Designing a nanobody against the Pol polyprotein of transposon TNT 1-94

The target is the retrovirus-related Pol polyprotein from transposon TNT 1-94 of rosids, possibly a single domain of it: MKYTKKDTIRQRSIIGNYYHWEMTEEKDIKIQINEYHKLLEDLKSKNLFLPNVFILELLIEKLLENWTNYKKHLKHRHKKISLTDLITHIIIEDANRKECAVAKAKSLATKANVV

The binder starts as this nanobody, numbered sequentially along the chain: QVQLVETGGGLVQPGGSLRLSCTASGFTISDYILTWYRQAPGKQRELVAVILPSGGRANYTDSVRGRFTISRDNTKNMVYLQMNSLKPEDTAVYYCNVLTSSSWGQGTQVTVSS

Backbone model:
């Protein structure tokens, strides 16, 4: 191999970075929302302005598969909301999911201790 | 080194007002999504308000909408929460943060009581 890892991931255009962006399960969703917002700001800095509806629809579509029921709920409501509204709803839902996961783990630990 | 310090809490009567301040040090807030959260005794910390970097677009949870206003001053590196028409249910420790951070400051106590 004649080139480094840096050369392999070398330079994507700002548009390319936006196009290839994906959510992953490994990162906290708030970190990924921030990444998406930074990509939008990068586009804006190059005078590339996306319609608000497109920005909202893409963020909703990029939500992971385990968010499927929530994505349906968001699609019904998002046509009349802003990006900050959508971000707010996602933050609240993430907190609810984390609370449920903690409660489930606690319940399983209690069952293990009873044996 | 990176730090957010909340001030401006206190005791206030129902219907009263308070202005909370949050001073950032060790970094510049200009490019960050900023938030206020609150935590009442025995409850989980909950989102109160969010504000985007440029343009200052903001949003709120339903329980505070129309009563609270989040704002930012990038030149002073500060975030604010103007709280009007305060209710006993607003009693909590209030925290500001960058959206992506899991590290919390000491917060500032707001107590709404007659």

All structures and effects on binding below come from computation and are best read as informed guesses, since none has been measured.

What does Asp31Glu do to the starting design, our first baseline? The binder's Asp31, in CDR1, has no steady contact with the target. Predicted binding is essentially unchanged, so the baseline stays. The longer glutamate finds no partner either, and although framework Leu47 loses its contact with target Thr88, this seems to cost little.

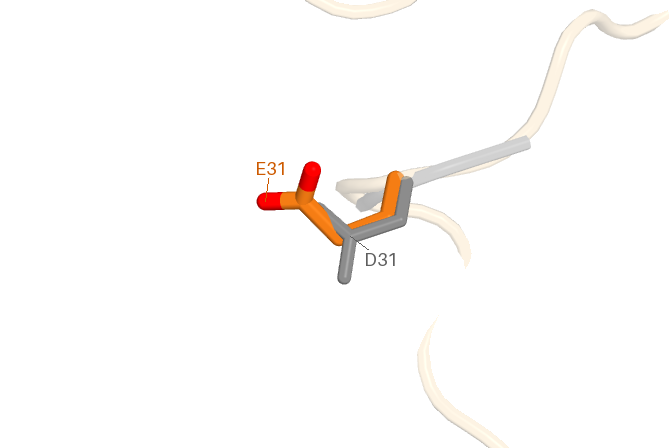
Asp31Glu, with the old side chain gray and the new one orange; target residues, blue in the close-ups, are too distant to appear here. Here and below, any dashes link polar atoms that lie close in one sampled model; some don't hold up in repeat predictions, and the text doesn't count them.

How does Val50Gln + Ala58Ser + Thr100Lys fare? In CDR2, Val50 grazes target Thr84 and Thr88, and Ala58 grazes Thr84, while Thr100 in CDR3 rests against target Ile31 and Asn34. The variant is predicted to weaken binding greatly and is dropped. It has no reliable placement on the target. A long, positive lysine may sit poorly near target Lys30, but any of the mutations could be responsible.

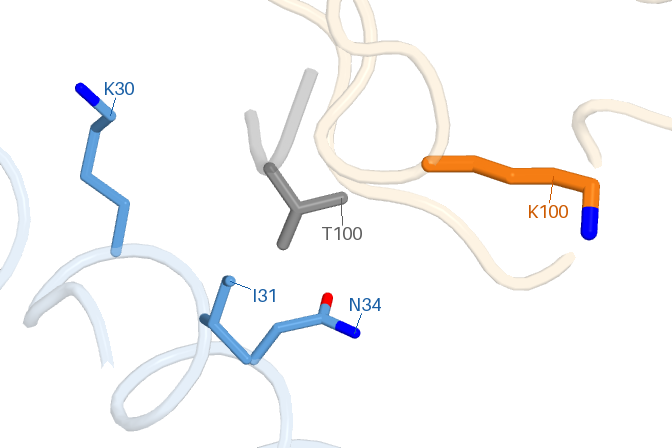
Thr100Lys, overlaid on the baseline's pose, with target Lys30, Ile31 and Asn34.

What about Ser54Thr + Asn59Gln, both in CDR2? Ser54 lightly touches target Glu41 and Lys44. Asn59 lies against target Thr84 and Asp85 and hydrogen-bonds to Asp85 and Thr88. Predicted binding is weaker, and the baseline stands. The docking becomes uncertain. Glutamine keeps the amide but carries it one carbon farther out, which could spoil those hydrogen bonds, though Thr54 may contribute.

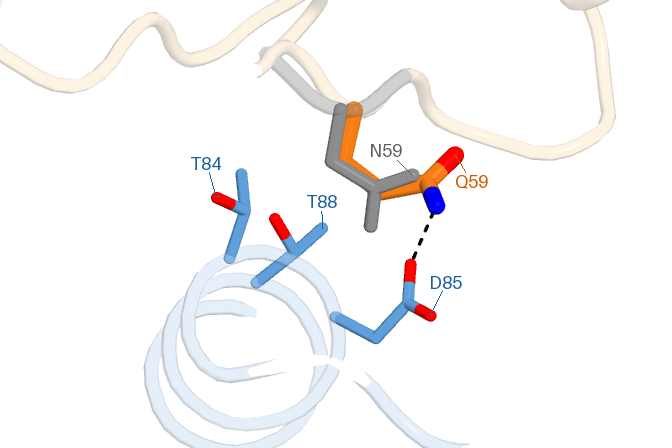
Asn59Gln with target Thr84, Asp85 and Thr88.

What happens with Ile33Val + Asn59Gln? The binder's Ile33, in CDR1, leans on target His37, and Asn59 bonds to target Asp85 and Thr88. This pair is predicted to impair binding severely and is discarded. Again no dependable pose emerges. The loss exceeds that of the previous Gln59 variant, hinting that trimming a carbon from the binder's Ile33 adds a cost of its own.

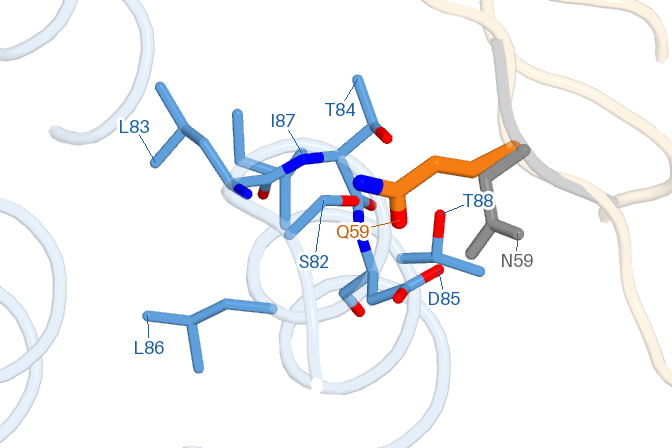
Asn59Gln, overlaid on the baseline's pose, with target residues Ser82 through Thr88.

What does Leu52Lys do alone? Leu52, in CDR2, sits against target His37 and Thr84. Predicted binding is far weaker, so leucine stays. The variant cannot be placed with confidence. A likely reason is that lysine brings a charge into a partly enclosed spot, where it would give up surrounding water with no acidic partner in return.

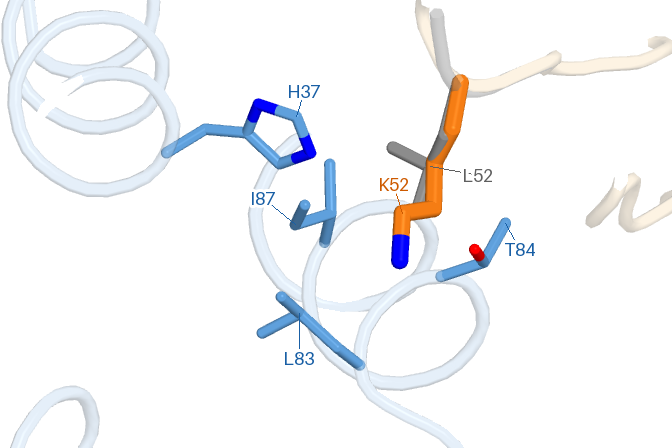
Leu52Lys with target His37, Leu83, Thr84 and Ile87.

How about Leu52Trp + Asn59Leu? These replace the leucine touching target His37 and Thr84 and the asparagine bonded to target Asp85 and Thr88. The variant is predicted to weaken binding sharply and is set aside. Its position on the target is unresolved. Tryptophan may be too bulky, and a leucine side chain cannot form hydrogen bonds, so either mutation could explain the loss.

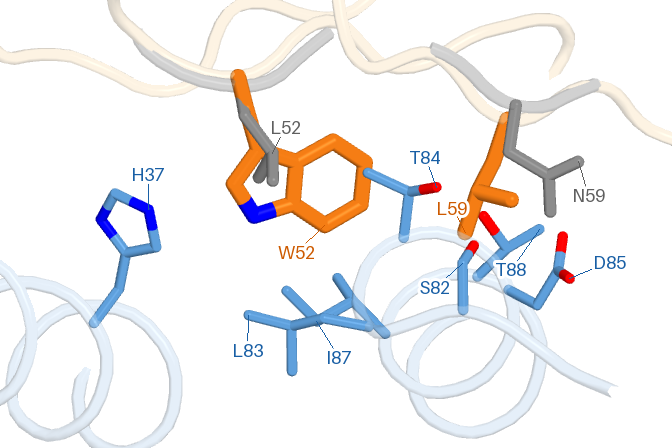
Leu52Trp + Asn59Leu, overlaid on the baseline's pose, with target residues including His37, Thr84, Asp85 and Thr88.

What comes of Ser54Asp + Leu99Phe? Ser54 skims target Glu41 and Lys44, and Leu99 in CDR3 nestles against target Lys30 and Ile91. Predicted binding is much weaker, and neither mutation is kept. With no trustworthy pose, two explanations remain open: the aspartate may be repelled by target Glu41, or the phenyl ring may crowd the space that leucine filled.

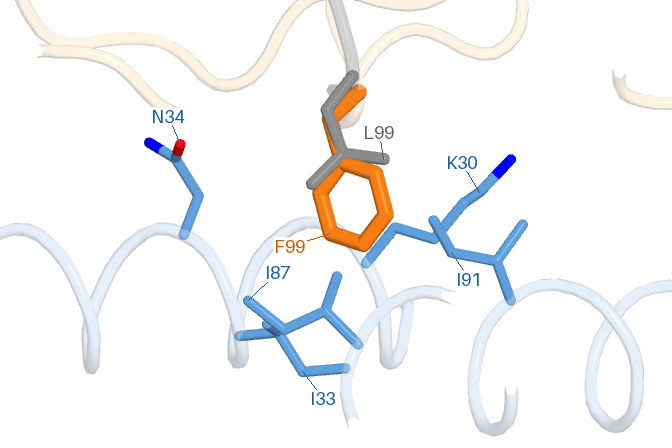
Leu99Phe with target Lys30, Ile33, Asn34, Ile87 and Ile91.

How does Tyr32Asn + Gly55Asp + Leu99Ile compare? Neither Tyr32 in CDR1 nor Gly55 in CDR2 steadily touches the target, while Leu99 meets target Lys30 and Ile91. The variant is predicted to improve binding and becomes the baseline. Ile99 keeps both partners and adds target Asn34, so its branching may fit this surface better. Asn32 and Asp55 make no steady contacts here, but could share the credit by shaping their loops.

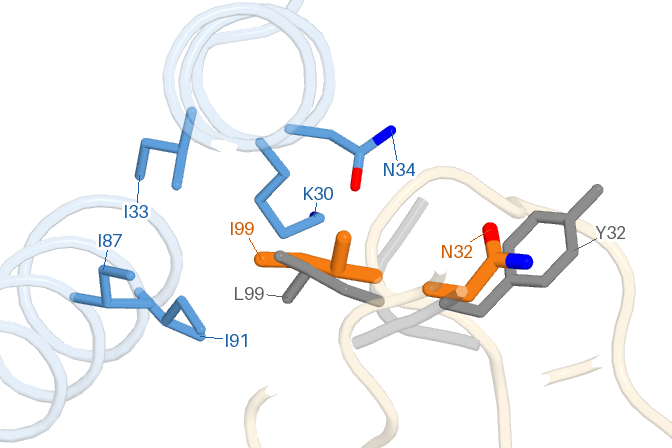
Leu99Ile and Tyr32Asn with target Lys30, Ile33, Asn34, Ile87 and Ile91.

What does Ala58Gly + Ser102Asp do? Ala58 only brushes target Thr84, and Ser102 in CDR3 has no steady partner. Predicted binding is stronger, and both mutations join the baseline. Gly58 still brushes Thr84, and Asp102 just reaches target Lys30, an opposite charge. Val50 now settles on target Thr88 and Leu52 on target Ile87. Charge attraction or a small shift of CDR2 could account for the gain.

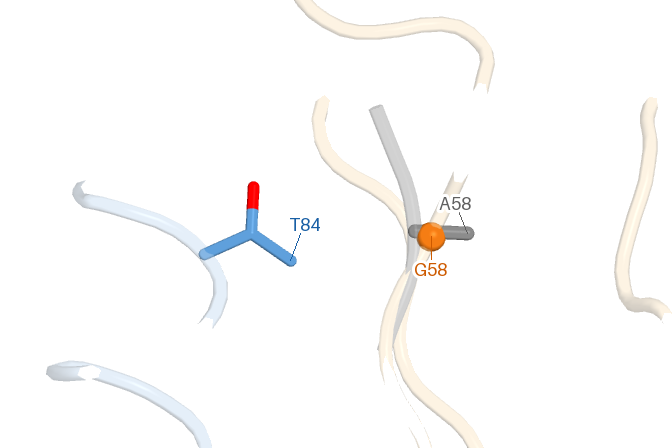
Ala58Gly with target Thr84.

What about Asp31His + Ile33Leu in CDR1? Asp31 now grazes target Lys38, and the binder's Ile33 rests on target His37. The pair is predicted to impair binding heavily, leaving the baseline as it is. Leu33 still rests on His37, while His31 lightly touches target His37 and Glu41. These contacts explain little, though losing a negative charge near Lys38 or altering the branching at position 33 might matter.

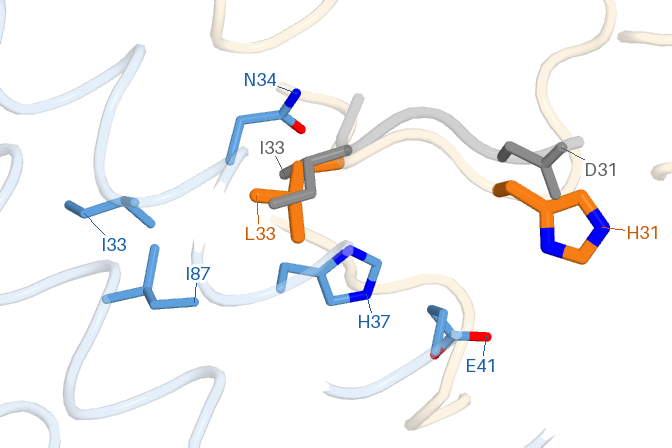
Ile33Leu and Asp31His with target Ile33, Asn34, His37, Glu41 and Ile87.

What happens with Pro53Gly? Pro53, in CDR2, presses its ring against target His37. This mutation is predicted to strengthen binding and is carried forward. Gly53 forms a backbone hydrogen bond to His37. The binder's Asp31 gains one to His37 too, and now lies against target Lys38 and Glu41. Glycine has the backbone NH that proline lacks, and removing the rigid ring probably lets both loops approach the target helix more closely.

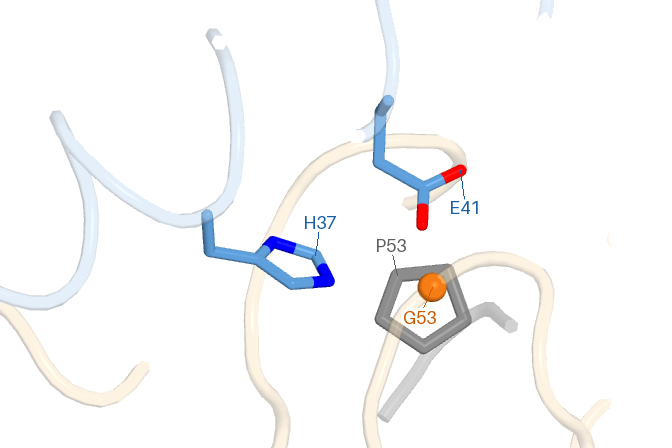
Pro53Gly with target His37 and Glu41.

What does Asp31Glu do in this setting? Asp31 now has its backbone bond to target His37, touches Lys38 and Glu41, and lies near the like charge of target Asp42. Predicted binding hardly moves, so aspartate stays. Glu31 loses the packing on Lys38 and Glu41 but keeps the backbone bond and remains near Asp42. The backbone seems to matter more than the length of the acidic side chain.

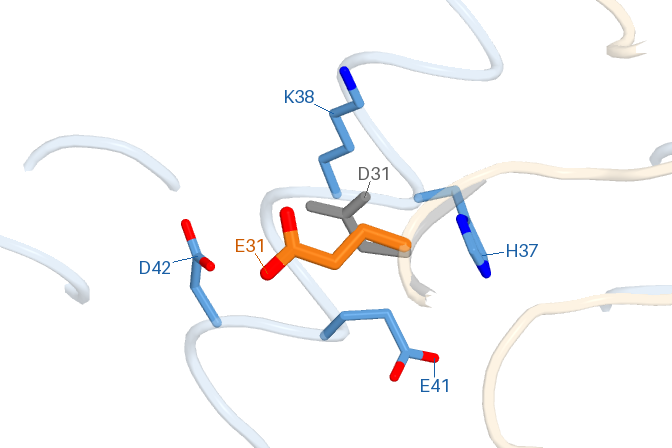
Asp31Glu with target His37, Lys38, Glu41 and Asp42.

How does Asp102Tyr fare? Asp102 makes only glancing contact with target Lys30. Predicted binding is about the same, and the baseline is retained. Yet tyrosine lies against target Asp28 and Lys30 and hydrogen-bonds to Asp28 and Lys98. Such contacts at the rim may merely replace interactions with water, or offset a lost charge attraction.

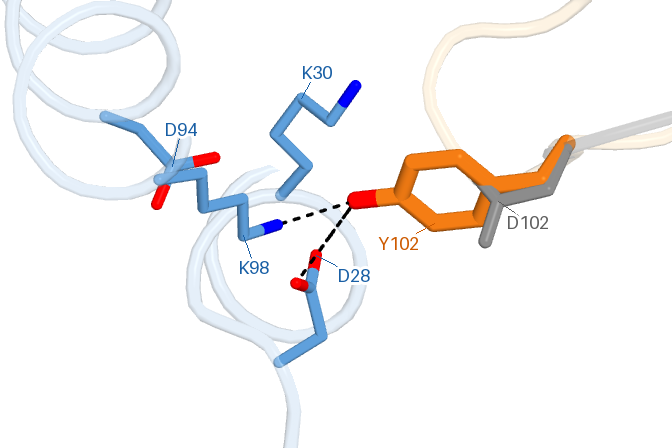
Asp102Tyr with target Asp28, Lys30, Asp94 and Lys98.

What comes of Leu52Ile + Arg57Tyr? Leu52 now contacts target His37, Leu83, Thr84 and Ile87, while Arg57 in CDR2 skims target Ser82 and Thr84. Predicted binding is far weaker, and the pair is rejected. Ile52 keeps the same partners, Tyr57 grazes Thr84, and Asp31 loses its packing on target Glu41. Those small changes do not explain so large a loss. Branching next to the backbone at 52, or the ring at 57, might strain the loop.

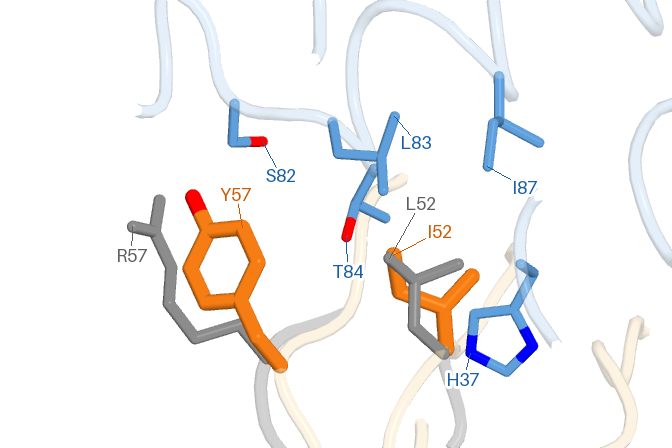
Leu52Ile + Arg57Tyr with target His37, Ser82, Leu83, Thr84 and Ile87.

What about Leu52Gly + Thr100Ser? Leu52 meets target His37, Leu83, Thr84 and Ile87, and Thr100 meets target Ile31 and Asn34. Predicted binding is roughly level, so the baseline stays. Gly52 only grazes His37 and Thr84, while Ser100 keeps both partners and adds a hydrogen bond to Asn34. Val50 gains target Thr84, and Leu47 loses target Ile92. The gains may offset the missing leucine, or position 52 may simply tolerate empty space better than an ill-fitting side chain.

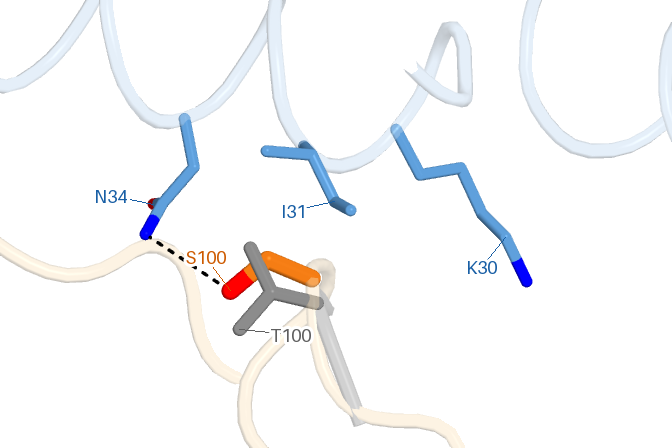
Thr100Ser with target Lys30, Ile31 and Asn34.

What does Ile33Leu do by itself? The binder's Ile33 now sits against the target's Ile33, His37 and Ile87, with a backbone hydrogen bond to target Asn34. The mutation is predicted to weaken binding and is not adopted. Leucine keeps all these contacts, but Val50 loses target Thr88, and Leu52 loses target His37 and Leu83. Its different shape appears to nudge neighboring CDR2 out of place.

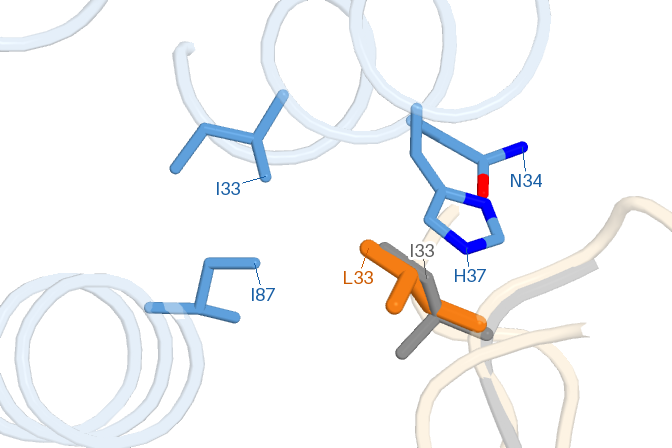
The binder's Ile33Leu with target Ile33, Asn34, His37 and Ile87.

How does Leu52Trp + Gly58Ala + Thr100Asn compare? Leu52 occupies the patch around target His37 and Ile87, Gly58 brushes target Thr84, and Thr100 touches target Ile31 and Asn34. The variant is predicted to impair binding greatly and is dropped. No convincing pose is found. Both variants carrying Trp52 have ended this way, which suggests crowding, although neither isolates it.

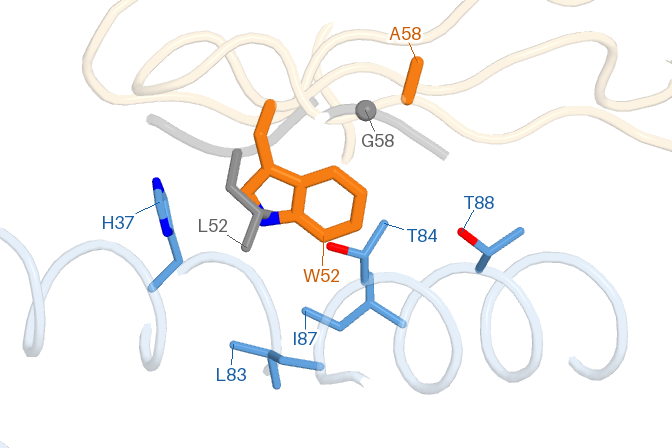
Leu52Trp and Gly58Ala with target His37, Leu83, Thr84, Ile87 and Thr88.

What happens with Arg57Leu + Gly58Ala? Arg57 lightly touches target Ser82 and Thr84, and Gly58 just reaches Thr84. Predicted binding is stronger, making this the new baseline. Both new residues only graze Thr84, but Asp55 now forms a salt bridge with target Lys44. Meanwhile the binder's Ile33 and Leu52 lose target Ile87, and Val50 loses target Thr88. Removing the nearby arginine may free Asp55 to pair with the lysine, though Ala58 could also reshape the loop.

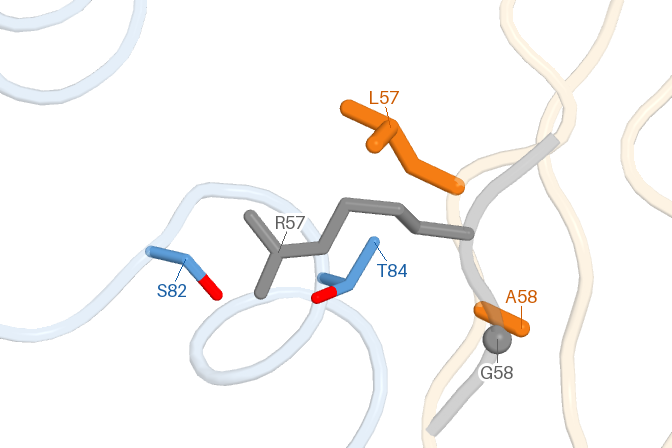
Arg57Leu + Gly58Ala with target Ser82 and Thr84.

That variant is the best overall, with a confidently modelled interface and far stronger predicted binding than the start. It carries Tyr32Asn + Pro53Gly + Gly55Asp + Arg57Leu + Leu99Ile + Ser102Asp, with position 58 back to alanine: QVQLVETGGGLVQPGGSLRLSCTASGFTISDNILTWYRQAPGKQRELVAVILGSDGLANYTDSVRGRFTISRDNTKNMVYLQMNSLKPEDTAVYYCNVITSDSWGQGTQVTVSS

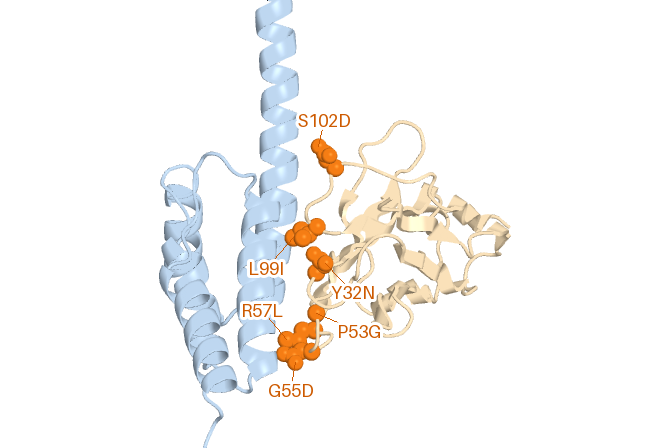
The final complex, with the target pale blue, the binder pale orange and the side chains that differ from the start as orange spheres.

What does this target want from a binder? Along its helix from Lys30 to Lys44, the predictions favor close backbone contact supported by small polar side chains. The binder's Asp31 and Gly53 make backbone hydrogen bonds to target His37, and glycine at 53 is the one gain traced to a single mutation. Asn32 and the backbone of the binder's Ile33 bond to target Asn34, Ser54 bonds to target Glu41, and acidic Asp55 pairs with target Lys44. On the neighboring target helix, the short amide of binder Asn59 bonds to Asp85 and Thr88.

Around these bonds, the predictions favor modest aliphatic side chains: isoleucine at 33 against target His37, Leu52 against target His37, Leu83 and Thr84, and Ile99 against target Lys30, Asn34 and Ile91. A small hydroxyl-bearing residue at 100 suits target Ile31 and Asn34. From the framework, Leu47 covers target Ile91 and Ile92, and Gln44 touches target Glu99.

The predictions argue against lysine at 52, leucine at 33 and proline at 53. Less certainly, since these came with other mutations, they disfavor tryptophan or isoleucine at 52, valine at 33, phenylalanine at 99, lysine or asparagine at 100, and replacing Asn59. Extra contacts at the rim, as with Tyr102, bring no predicted gain by themselves.